A minibinder against a four-helix bundle protein from Gemmatimonadota

A phenylalanine stood out from one helix of the target, a four-helix bundle protein from Gemmatimonadota, with a second phenylalanine a turn away and charged side chains nearby. A 94-residue minibinder was modeled against this surface. All structures were computed, so every effect on binding described here is a prediction and was not measured.

Target sequence: MSAFERLDAWKVCHELVLALHRFIKSLPDSQQDDALICDVMRAAILATAKIARGSGTHHRRMFQRCVDLAAGQLGELGYHLMMAREFGVLPPEKWKEFDALRGRAVFYTFKLYISLGVSPDAGTSPDTEGEGVRDP

Starting binder: SEELDEEIDELLREASNASPEAKAKVRSSLQIYAGSVEDFDPAVLKEIAKALLALMSAGKSLSGNRDKVVAEFPPSDQPQARELFRFIAFKFRR

Backbone model:
Amino acid sequence: MSAFERLDAWKVCHELVLALHRFIKSLPDSQQDDALICDVMRAAILATAKIARGSGTHHRRMFQRCVDLAAGQLGELGYHLMMAREFGVLPPEKWKEFDALRGRAVFYTFKLYISLGVSPDAGTSPDTEGEGVRDP
Amino acid sequence: SEELDEEIDELLREASNASPEAKAKVRSSLQIYAGSVEDFDPAVLKEIAKALLALMSAGKSLSGNRDKVVAEFPPSDQPQARELFRFIAFKFRR
Repeated sequence: MSAFERLDAWKVCHELVLALHRFIKSLPDSQQDDALICDVMRAAILATAKIARGSGTHHRRMFQRCVDLAAGQLGELGYHLMMAREFGVLPPEKWKEFDALRGRAVFYTFKLYISLGVSPDAGTSPDTEGEGVRDP
Repeated sequence: SEELDEEIDELLREASNASPEAKAKVRSSLQIYAGSVEDFDPAVLKEIAKALLALMSAGKSLSGNRDKVVAEFPPSDQPQARELFRFIAFKFRR
């Protein structure tokens, strides 16, 4: 069993990917290759893959960064789901289902992100991530 | 649940100075948390949401005020209060 298979964040993201796949397979053939549907599936898979990639590193900070990128992919997935709904490909009940699963994925990704946090900055800096970038 | 949704609606009505965007994100965060956490205290959820909406309305730092807000809770509630505060703040950075 791979290390990522024990992570709740990965499990919830994986379940989302599987639920999306089942829905896509239920669509008429003409819609399964729709660009909006492909974007949805790709974003969900990339979020899941970012967590798996991070779990394979020996560096906790790099793992945490991969998990943060997974949260970003889940945000992008939210946009693609919204577009699929707006263009009539995603029924309202399915949009509610997938948005709820995405929300759970975000929450478990947040928990993993926090658990990988290093020593807290004792409030000395408002935002330490992305700091240290100097104007060239 | 319907009971939680009513409490959220009441809380958001009372936060008249909060932007619609802040209210929407807090609502979403509370619903996600309640659906993901088996053992939550609705009173903790309500009070943390009120505190965050107040901080955002005042333009105050969320991270800078977290410990002060959490410290106002009974010690047994502080872990959940801290987790929820951090989750909502995490969502607002997105």

The binder's second and fifth helices faced the target's Phe107 and Phe110. Each design was made from, and compared with, the best so far, called the parent. Replacements are always in the binder.

The first design combined Ser36Glu and Arg66Glu. Ser36, on helix 2, had rested against the target's Phe107, while Arg66, on helix 4, had no lasting contact. When both were applied, binding was predicted to strengthen, and this became the parent. Glu36 kept Phe107 and formed a salt bridge with the target's Arg104, and in the shifted pose the binder's Glu83 paired with the target's Lys111. Complementary charges probably helped, though neither replacement was tested alone.

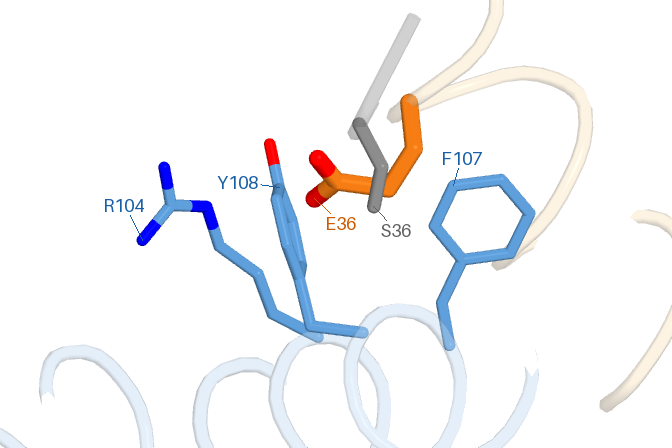
Ser36Glu beside the target's Arg104, Phe107 and Tyr108, with the old side chain gray, the new one orange and target residues blue. In every panel, a dashed line is a polar contact in that particular model; the text goes by what most predictions agree on, which may be fewer bonds.

Phe90Lys replaced a helix 5 ring that lay against the target's Ala71, Thr109, Phe110 and Tyr113. In its presence, modeled binding appeared greatly diminished. The binder took a different pose, with Lys90 holding no stable contact. A flexible, charged chain probably suited this largely nonpolar patch poorly.

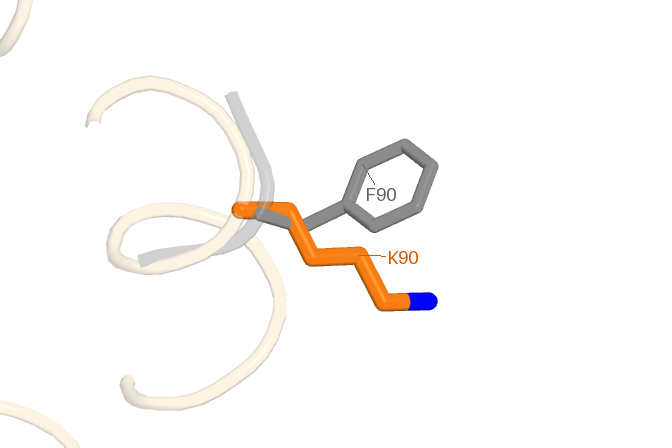
Phe90Lys, with the old binder laid onto the new pose and no target residue near enough to draw.

Arg86Gln, Phe87Gln and Arg93Gly came together on helix 5. Arg86 had touched the target's Phe110 and Ile114, Phe87 had met Phe107 and Phe110, and Arg93 had grazed Tyr113. The variant was predicted to bind far worse. No reliable pose emerged; lost aromatic packing was one plausible cause.

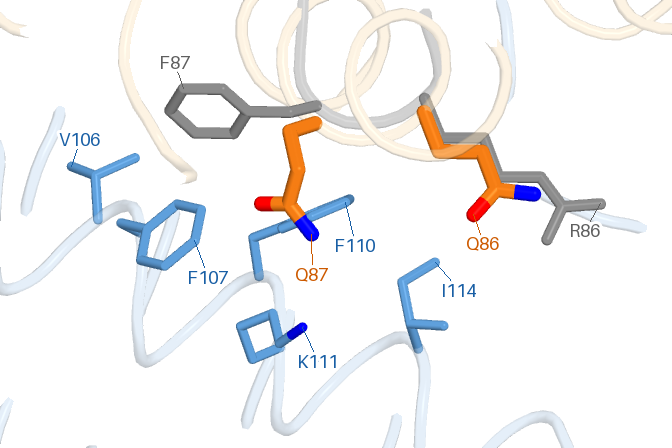
Phe87Gln and Arg86Gln laid onto the parent's pose, near the target's Phe107, Phe110 and Ile114.

Phe87Tyr and Phe90Ala changed both binder rings that bore on the target's Phe110. With these applied, binding was expected to weaken sharply. The binder could not be placed with confidence, and the added hydroxyl, the missing ring or both may have been responsible.

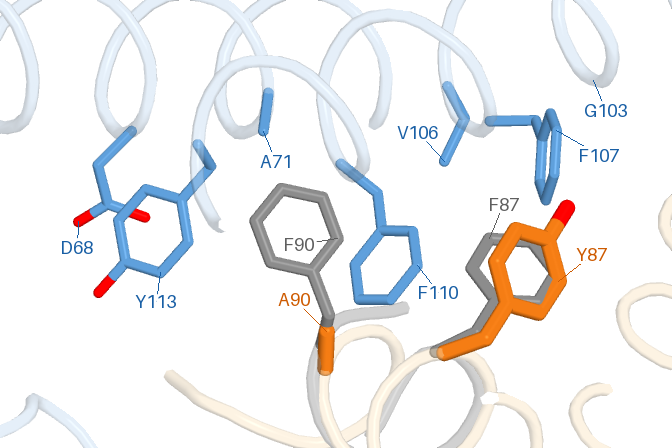
Phe90Ala and Phe87Tyr laid onto the parent's pose, near the target's Ala71, Phe107, Phe110 and Tyr113.

The next design carried Phe90Ile, Arg93Lys and Arg94Lys. Beyond Phe90's patch and Arg93's light touch on Tyr113, the terminal Arg94 had formed a salt bridge with the target's Asp68 and leaned on Ala71. In their presence, predicted binding appeared much diminished. Ile90 retained only Phe110 and Tyr113, and neither lysine engaged steadily, so the binder's end seemed to have loosened.

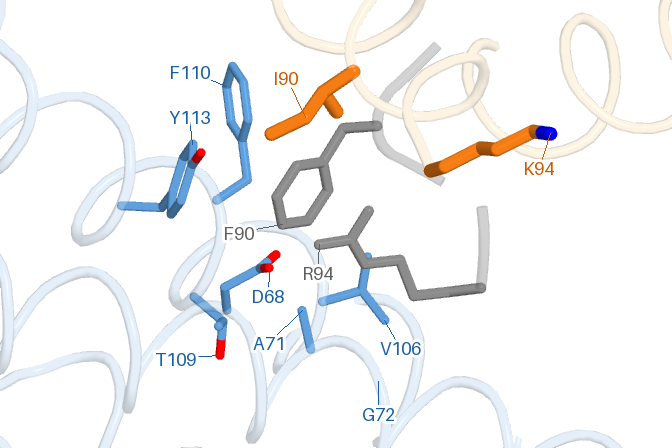
Phe90Ile and Arg94Lys with the target's Asp68, Ala71, Phe110 and Tyr113.

Ser63Arg altered a loop residue with no regular target contact. The variant was predicted to bind about as well as the parent, which was retained. Arg63 likewise found no steady partner.

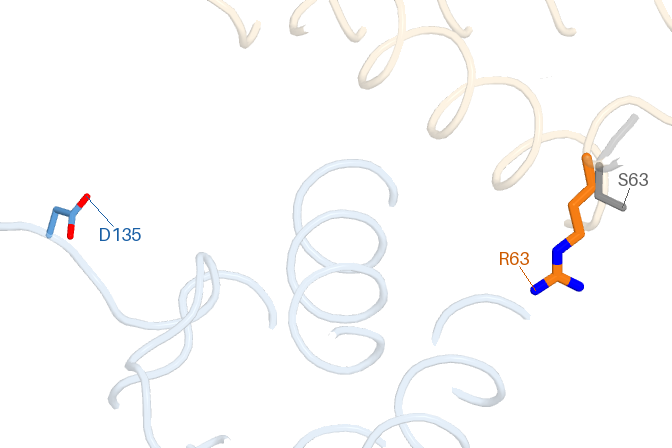
Ser63Arg with the target's Asp135.

Ser61Met, Arg86Gln and Phe90Tyr changed a noncontacting loop residue and two residues resting on the target's Phe110. When they were applied, computed binding weakened. The pose shifted, Gln86 lost Ile114, and Tyr90 gave up Thr109 while reaching the target's Pro120. The hydroxyl may have displaced the ring, but its effect was not isolated.

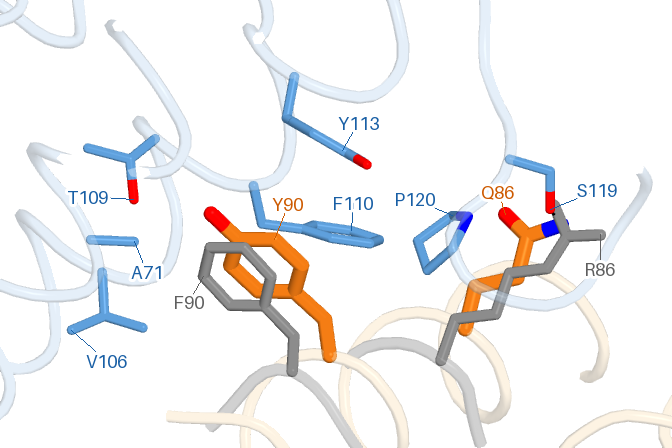
Phe90Tyr and Arg86Gln with the target's Ala71, Phe110, Tyr113 and Pro120.

Gly64Asn, in a loop clear of the target, accompanied Phe90His, at the Ala71 and Tyr113 patch. In their presence, modeled binding appeared diminished. His90 kept Phe110 and Tyr113 and hydrogen-bonded to the target's Asp68, but the pose moved and the binder's Glu83 parted from Lys111. The new bond apparently did not repay the lost contacts.

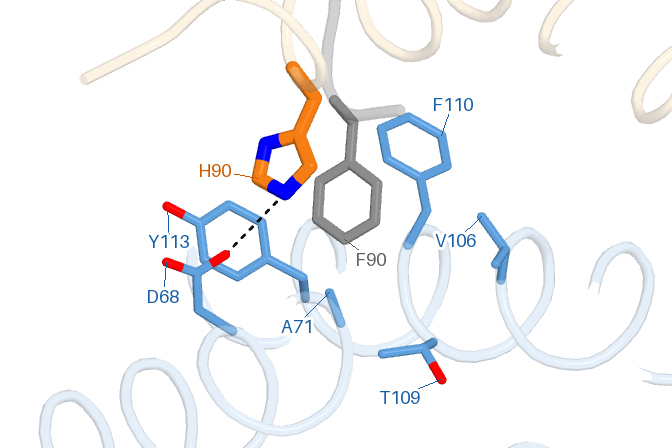
Phe90His with the target's Asp68, Ala71, Phe110 and Tyr113.

Glu83Arg reversed the charge of a helix 5 residue that touched the target's Phe110 and paired with Lys111. The variant was predicted to bind worse. Arg83 sat close to Lys111, presumably turning attraction into repulsion.

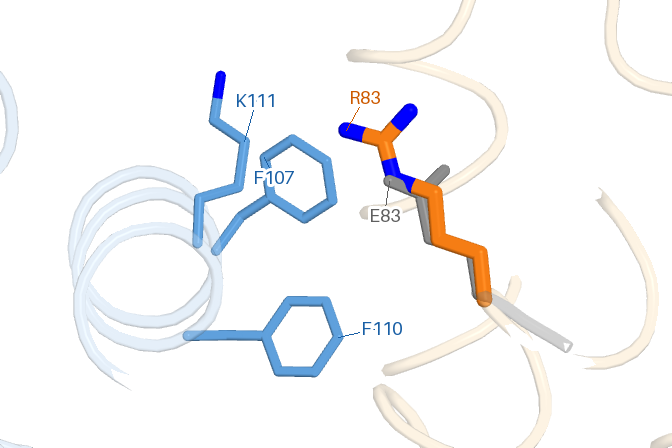
Glu83Arg with the target's Phe107, Phe110 and Lys111.

Phe90His was then made alone, at the ring spanning the target's Ala71, Thr109, Phe110 and Tyr113. With it applied, binding was expected to weaken greatly. His90 held just Phe110 and Tyr113, and the shifted binder lost the salt bridges from Glu83 and Arg94. A smaller, polar ring probably seated it poorly. The milder loss alongside Gly64Asn may have reflected the Asp68 hydrogen bond, absent here.

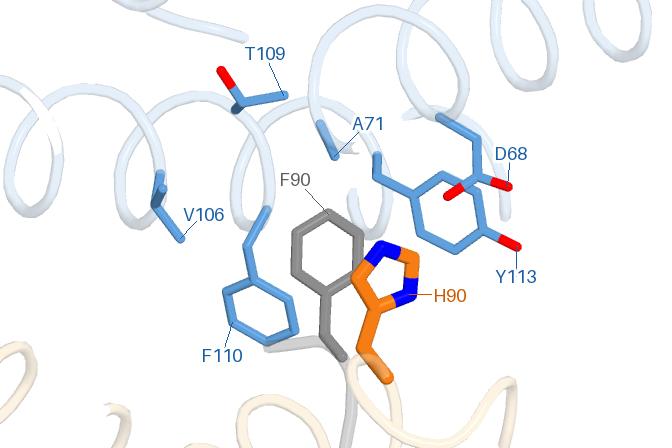
Phe90His on its own, with the target's Ala71, Thr109, Phe110 and Tyr113.

Leu62Ala, Ala89Leu and Arg94Ala changed two noncontacting residues and the partner of the target's Asp68. In their presence, predicted binding appeared essentially unaffected, and the parent stayed. Ala94 lay against the target's Ala71 and Val106, and the binder's Phe90 also reached Val106. The salt bridge seemed dispensable, or was offset by this packing.

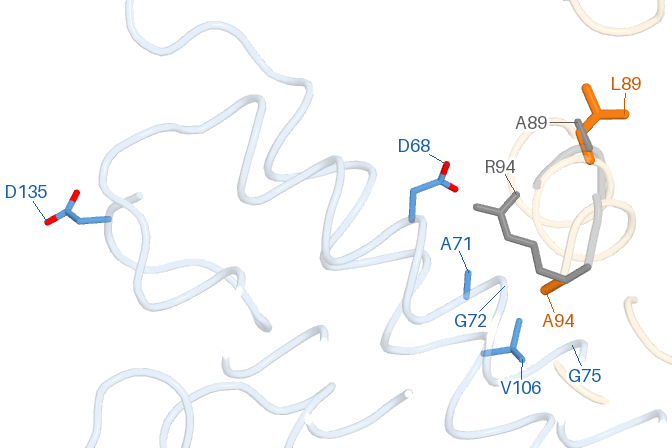
Arg94Ala and Ala89Leu with the target's Asp68, Ala71 and Val106.

Glu83Pro replaced the acid paired with the target's Lys111. The variant was predicted to bind worse. Pro83 only brushed Phe110 and made no salt bridge, suggesting that the acid itself was useful, though proline could also have strained the helix.

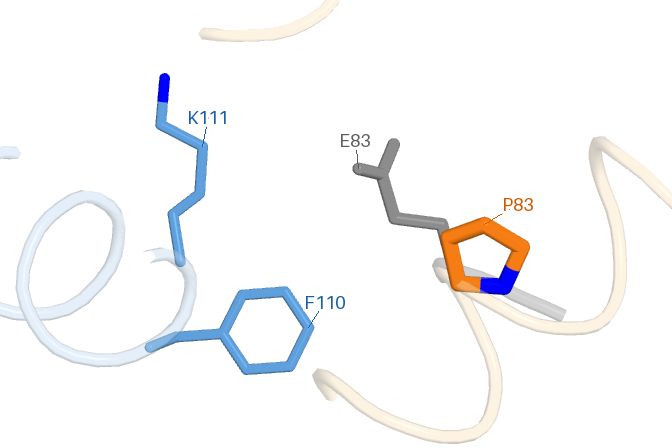
Glu83Pro with the target's Phe110 and Lys111.

Phe90Leu put an aliphatic chain in place of the ring at the target's Ala71 and Tyr113 patch. When it was applied, computed binding weakened. Leu90 kept Phe110 and Tyr113 but missed Ala71 and Thr109, and the binder moved, breaking the Glu83 and Arg94 salt bridges. Hydrophobicity alone apparently fell short of a broad, flat ring.

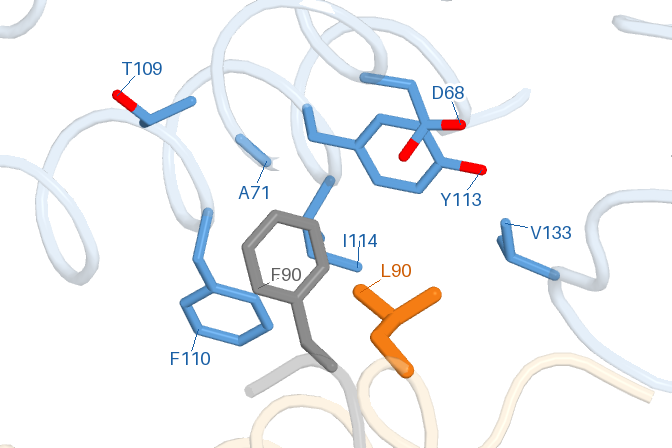
Phe90Leu with the target's Ala71, Thr109, Phe110 and Tyr113.

Arg86Val shortened a side chain lying along the target's Phe110 and Ile114. In its presence, modeled binding appeared about unchanged, and it was not carried forward. Val86 touched only Phe110, suggesting that the positive charge was unnecessary.

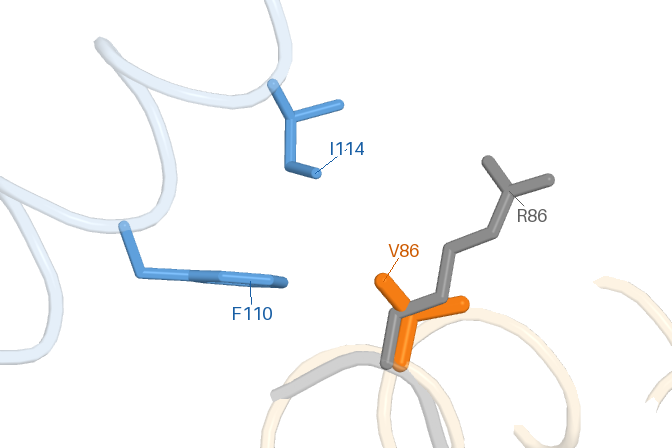
Arg86Val with the target's Phe110 and Ile114.

Arg94His changed the terminal residue that met the target's Asp68 and Ala71. The variant was predicted to bind better and became the parent. His94 hydrogen-bonded to Asp68 and nestled against it, Ala71 and Gly72. A compact ring probably fitted the shallow surface left by these small residues while keeping a polar link.

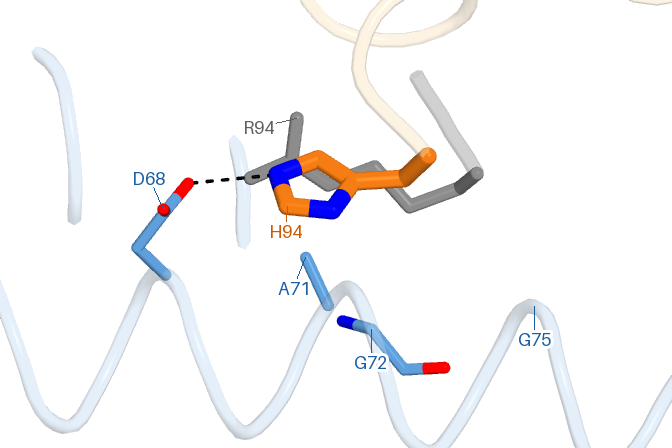
Arg94His with the target's Asp68, Ala71, Gly72 and Gly75.

Ile32Glu altered a helix 2 residue covering the target's Gly103 and Phe107. With it applied, binding was expected to weaken. Glu32 kept Gly103 but lost Phe107, probably because a carboxylate made a poor cover for an aromatic ring.

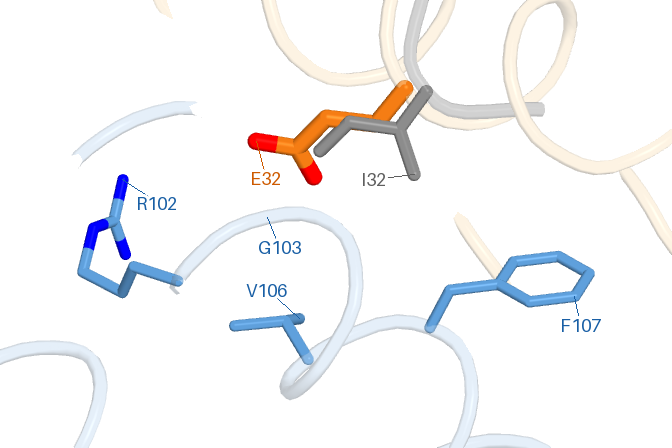
Ile32Glu with the target's Arg102, Gly103, Val106 and Phe107.

Glu36Met and Phe87His changed two neighbors of the target's Phe107; Glu36 had also paired with Arg104, and Phe87 had touched Phe110. In their presence, predicted binding appeared severely diminished. No dependable pose was found, so the lost charge and the more polar ring could not be weighed separately.

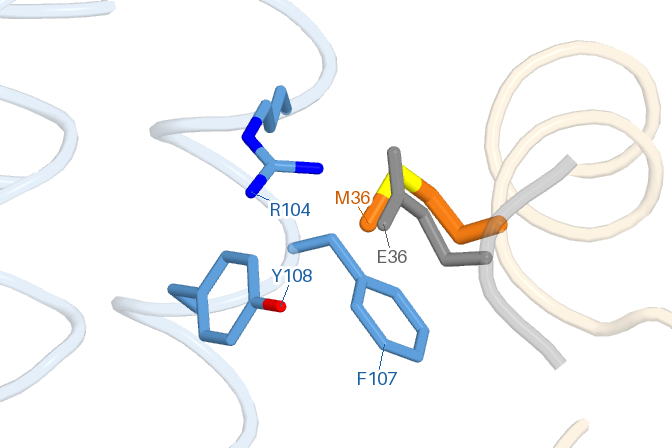
Glu36Met with the target's Arg104, Phe107 and Tyr108.

Gly35Ala, Phe40Ala and Arg86Leu changed two residues without steady contacts, in helix 2 and the following loop, and the arginine on the target's Phe110 and Ile114. The variant was predicted to bind better and became the parent. Leu86 covered both, unlike the earlier valine, and neither alanine engaged the target. Nonpolar packing may have helped, as may alanine's stabilizing effect on a helix, but no replacement was isolated.

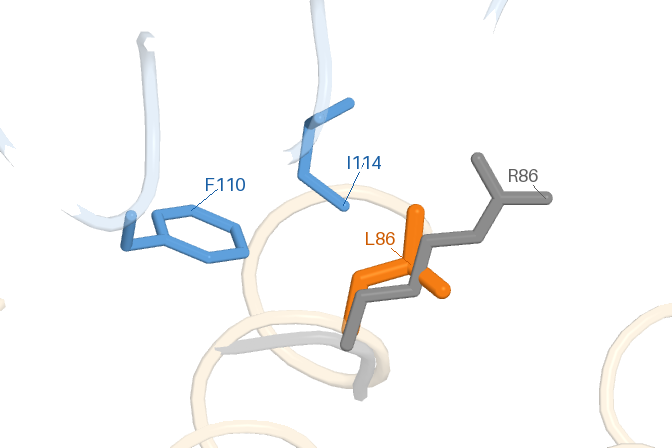
Arg86Leu with the target's Phe110 and Ile114.

Glu83Lys put an amine in place of the acid facing the target's Lys111. When it was applied, computed binding weakened. The pose shifted and Lys83 merely skimmed Phe107 and Phe110. As with arginine and proline, losing the salt bridge was the likely cost.

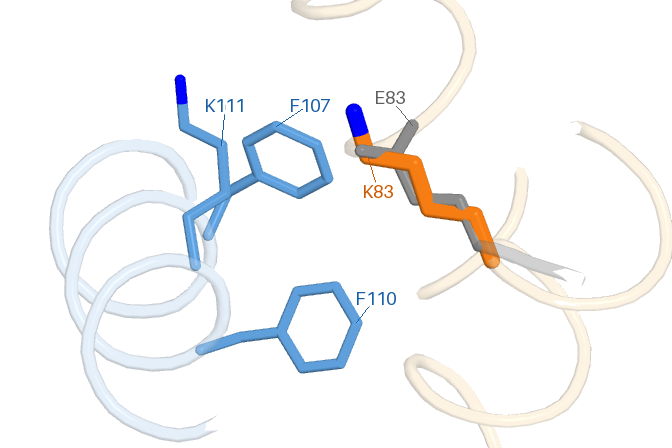
Glu83Lys with the target's Phe107, Phe110 and Lys111.

The best design overall carried Gly35Ala, Ser36Glu, Phe40Ala, Arg66Glu, Arg86Leu and Arg94His. It was predicted to bind far better than the start, with a confidently modeled interface in which the binder's Arg93 also paired with the target's Asp68.

Final binder: SEELDEEIDELLREASNASPEAKAKVRSSLQIYAAEVEDADPAVLKEIAKALLALMSAGKSLSGNEDKVVAEFPPSDQPQARELFLFIAFKFRH

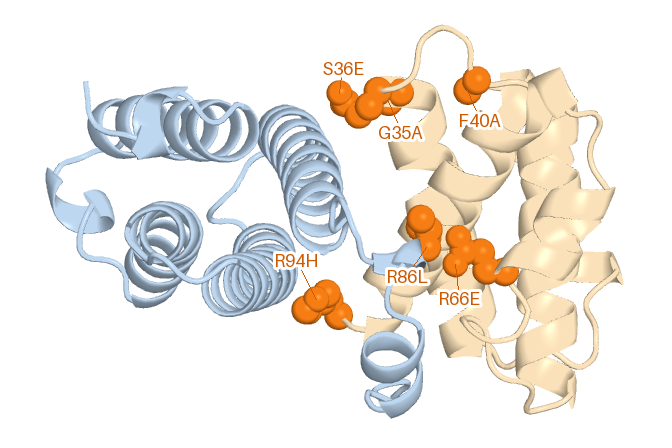
The final complex, with the target pale blue, the binder pale orange and side chains differing from the start as orange spheres.

The predictions favored a nonpolar core over the target's Phe107 and Phe110, edged by matching charges. In the binder, phenylalanine at 90 outperformed every alternative tried. Phe87 seemed worth keeping, since every design replacing it lacked a reliable pose, though it was never changed alone. Ile32 covered the target's Phe107, as did the untested Tyr33 and Val37, and position 86 accommodated leucine against Phe110 and Ile114. At the rim, the models favored glutamate at 83 for the target's Lys111, histidine at 94 for Asp68 and, less certainly, glutamate at 36 for Arg104. They argued against an acid at 32, a positive charge or proline at 83, and smaller or more polar side chains at 90.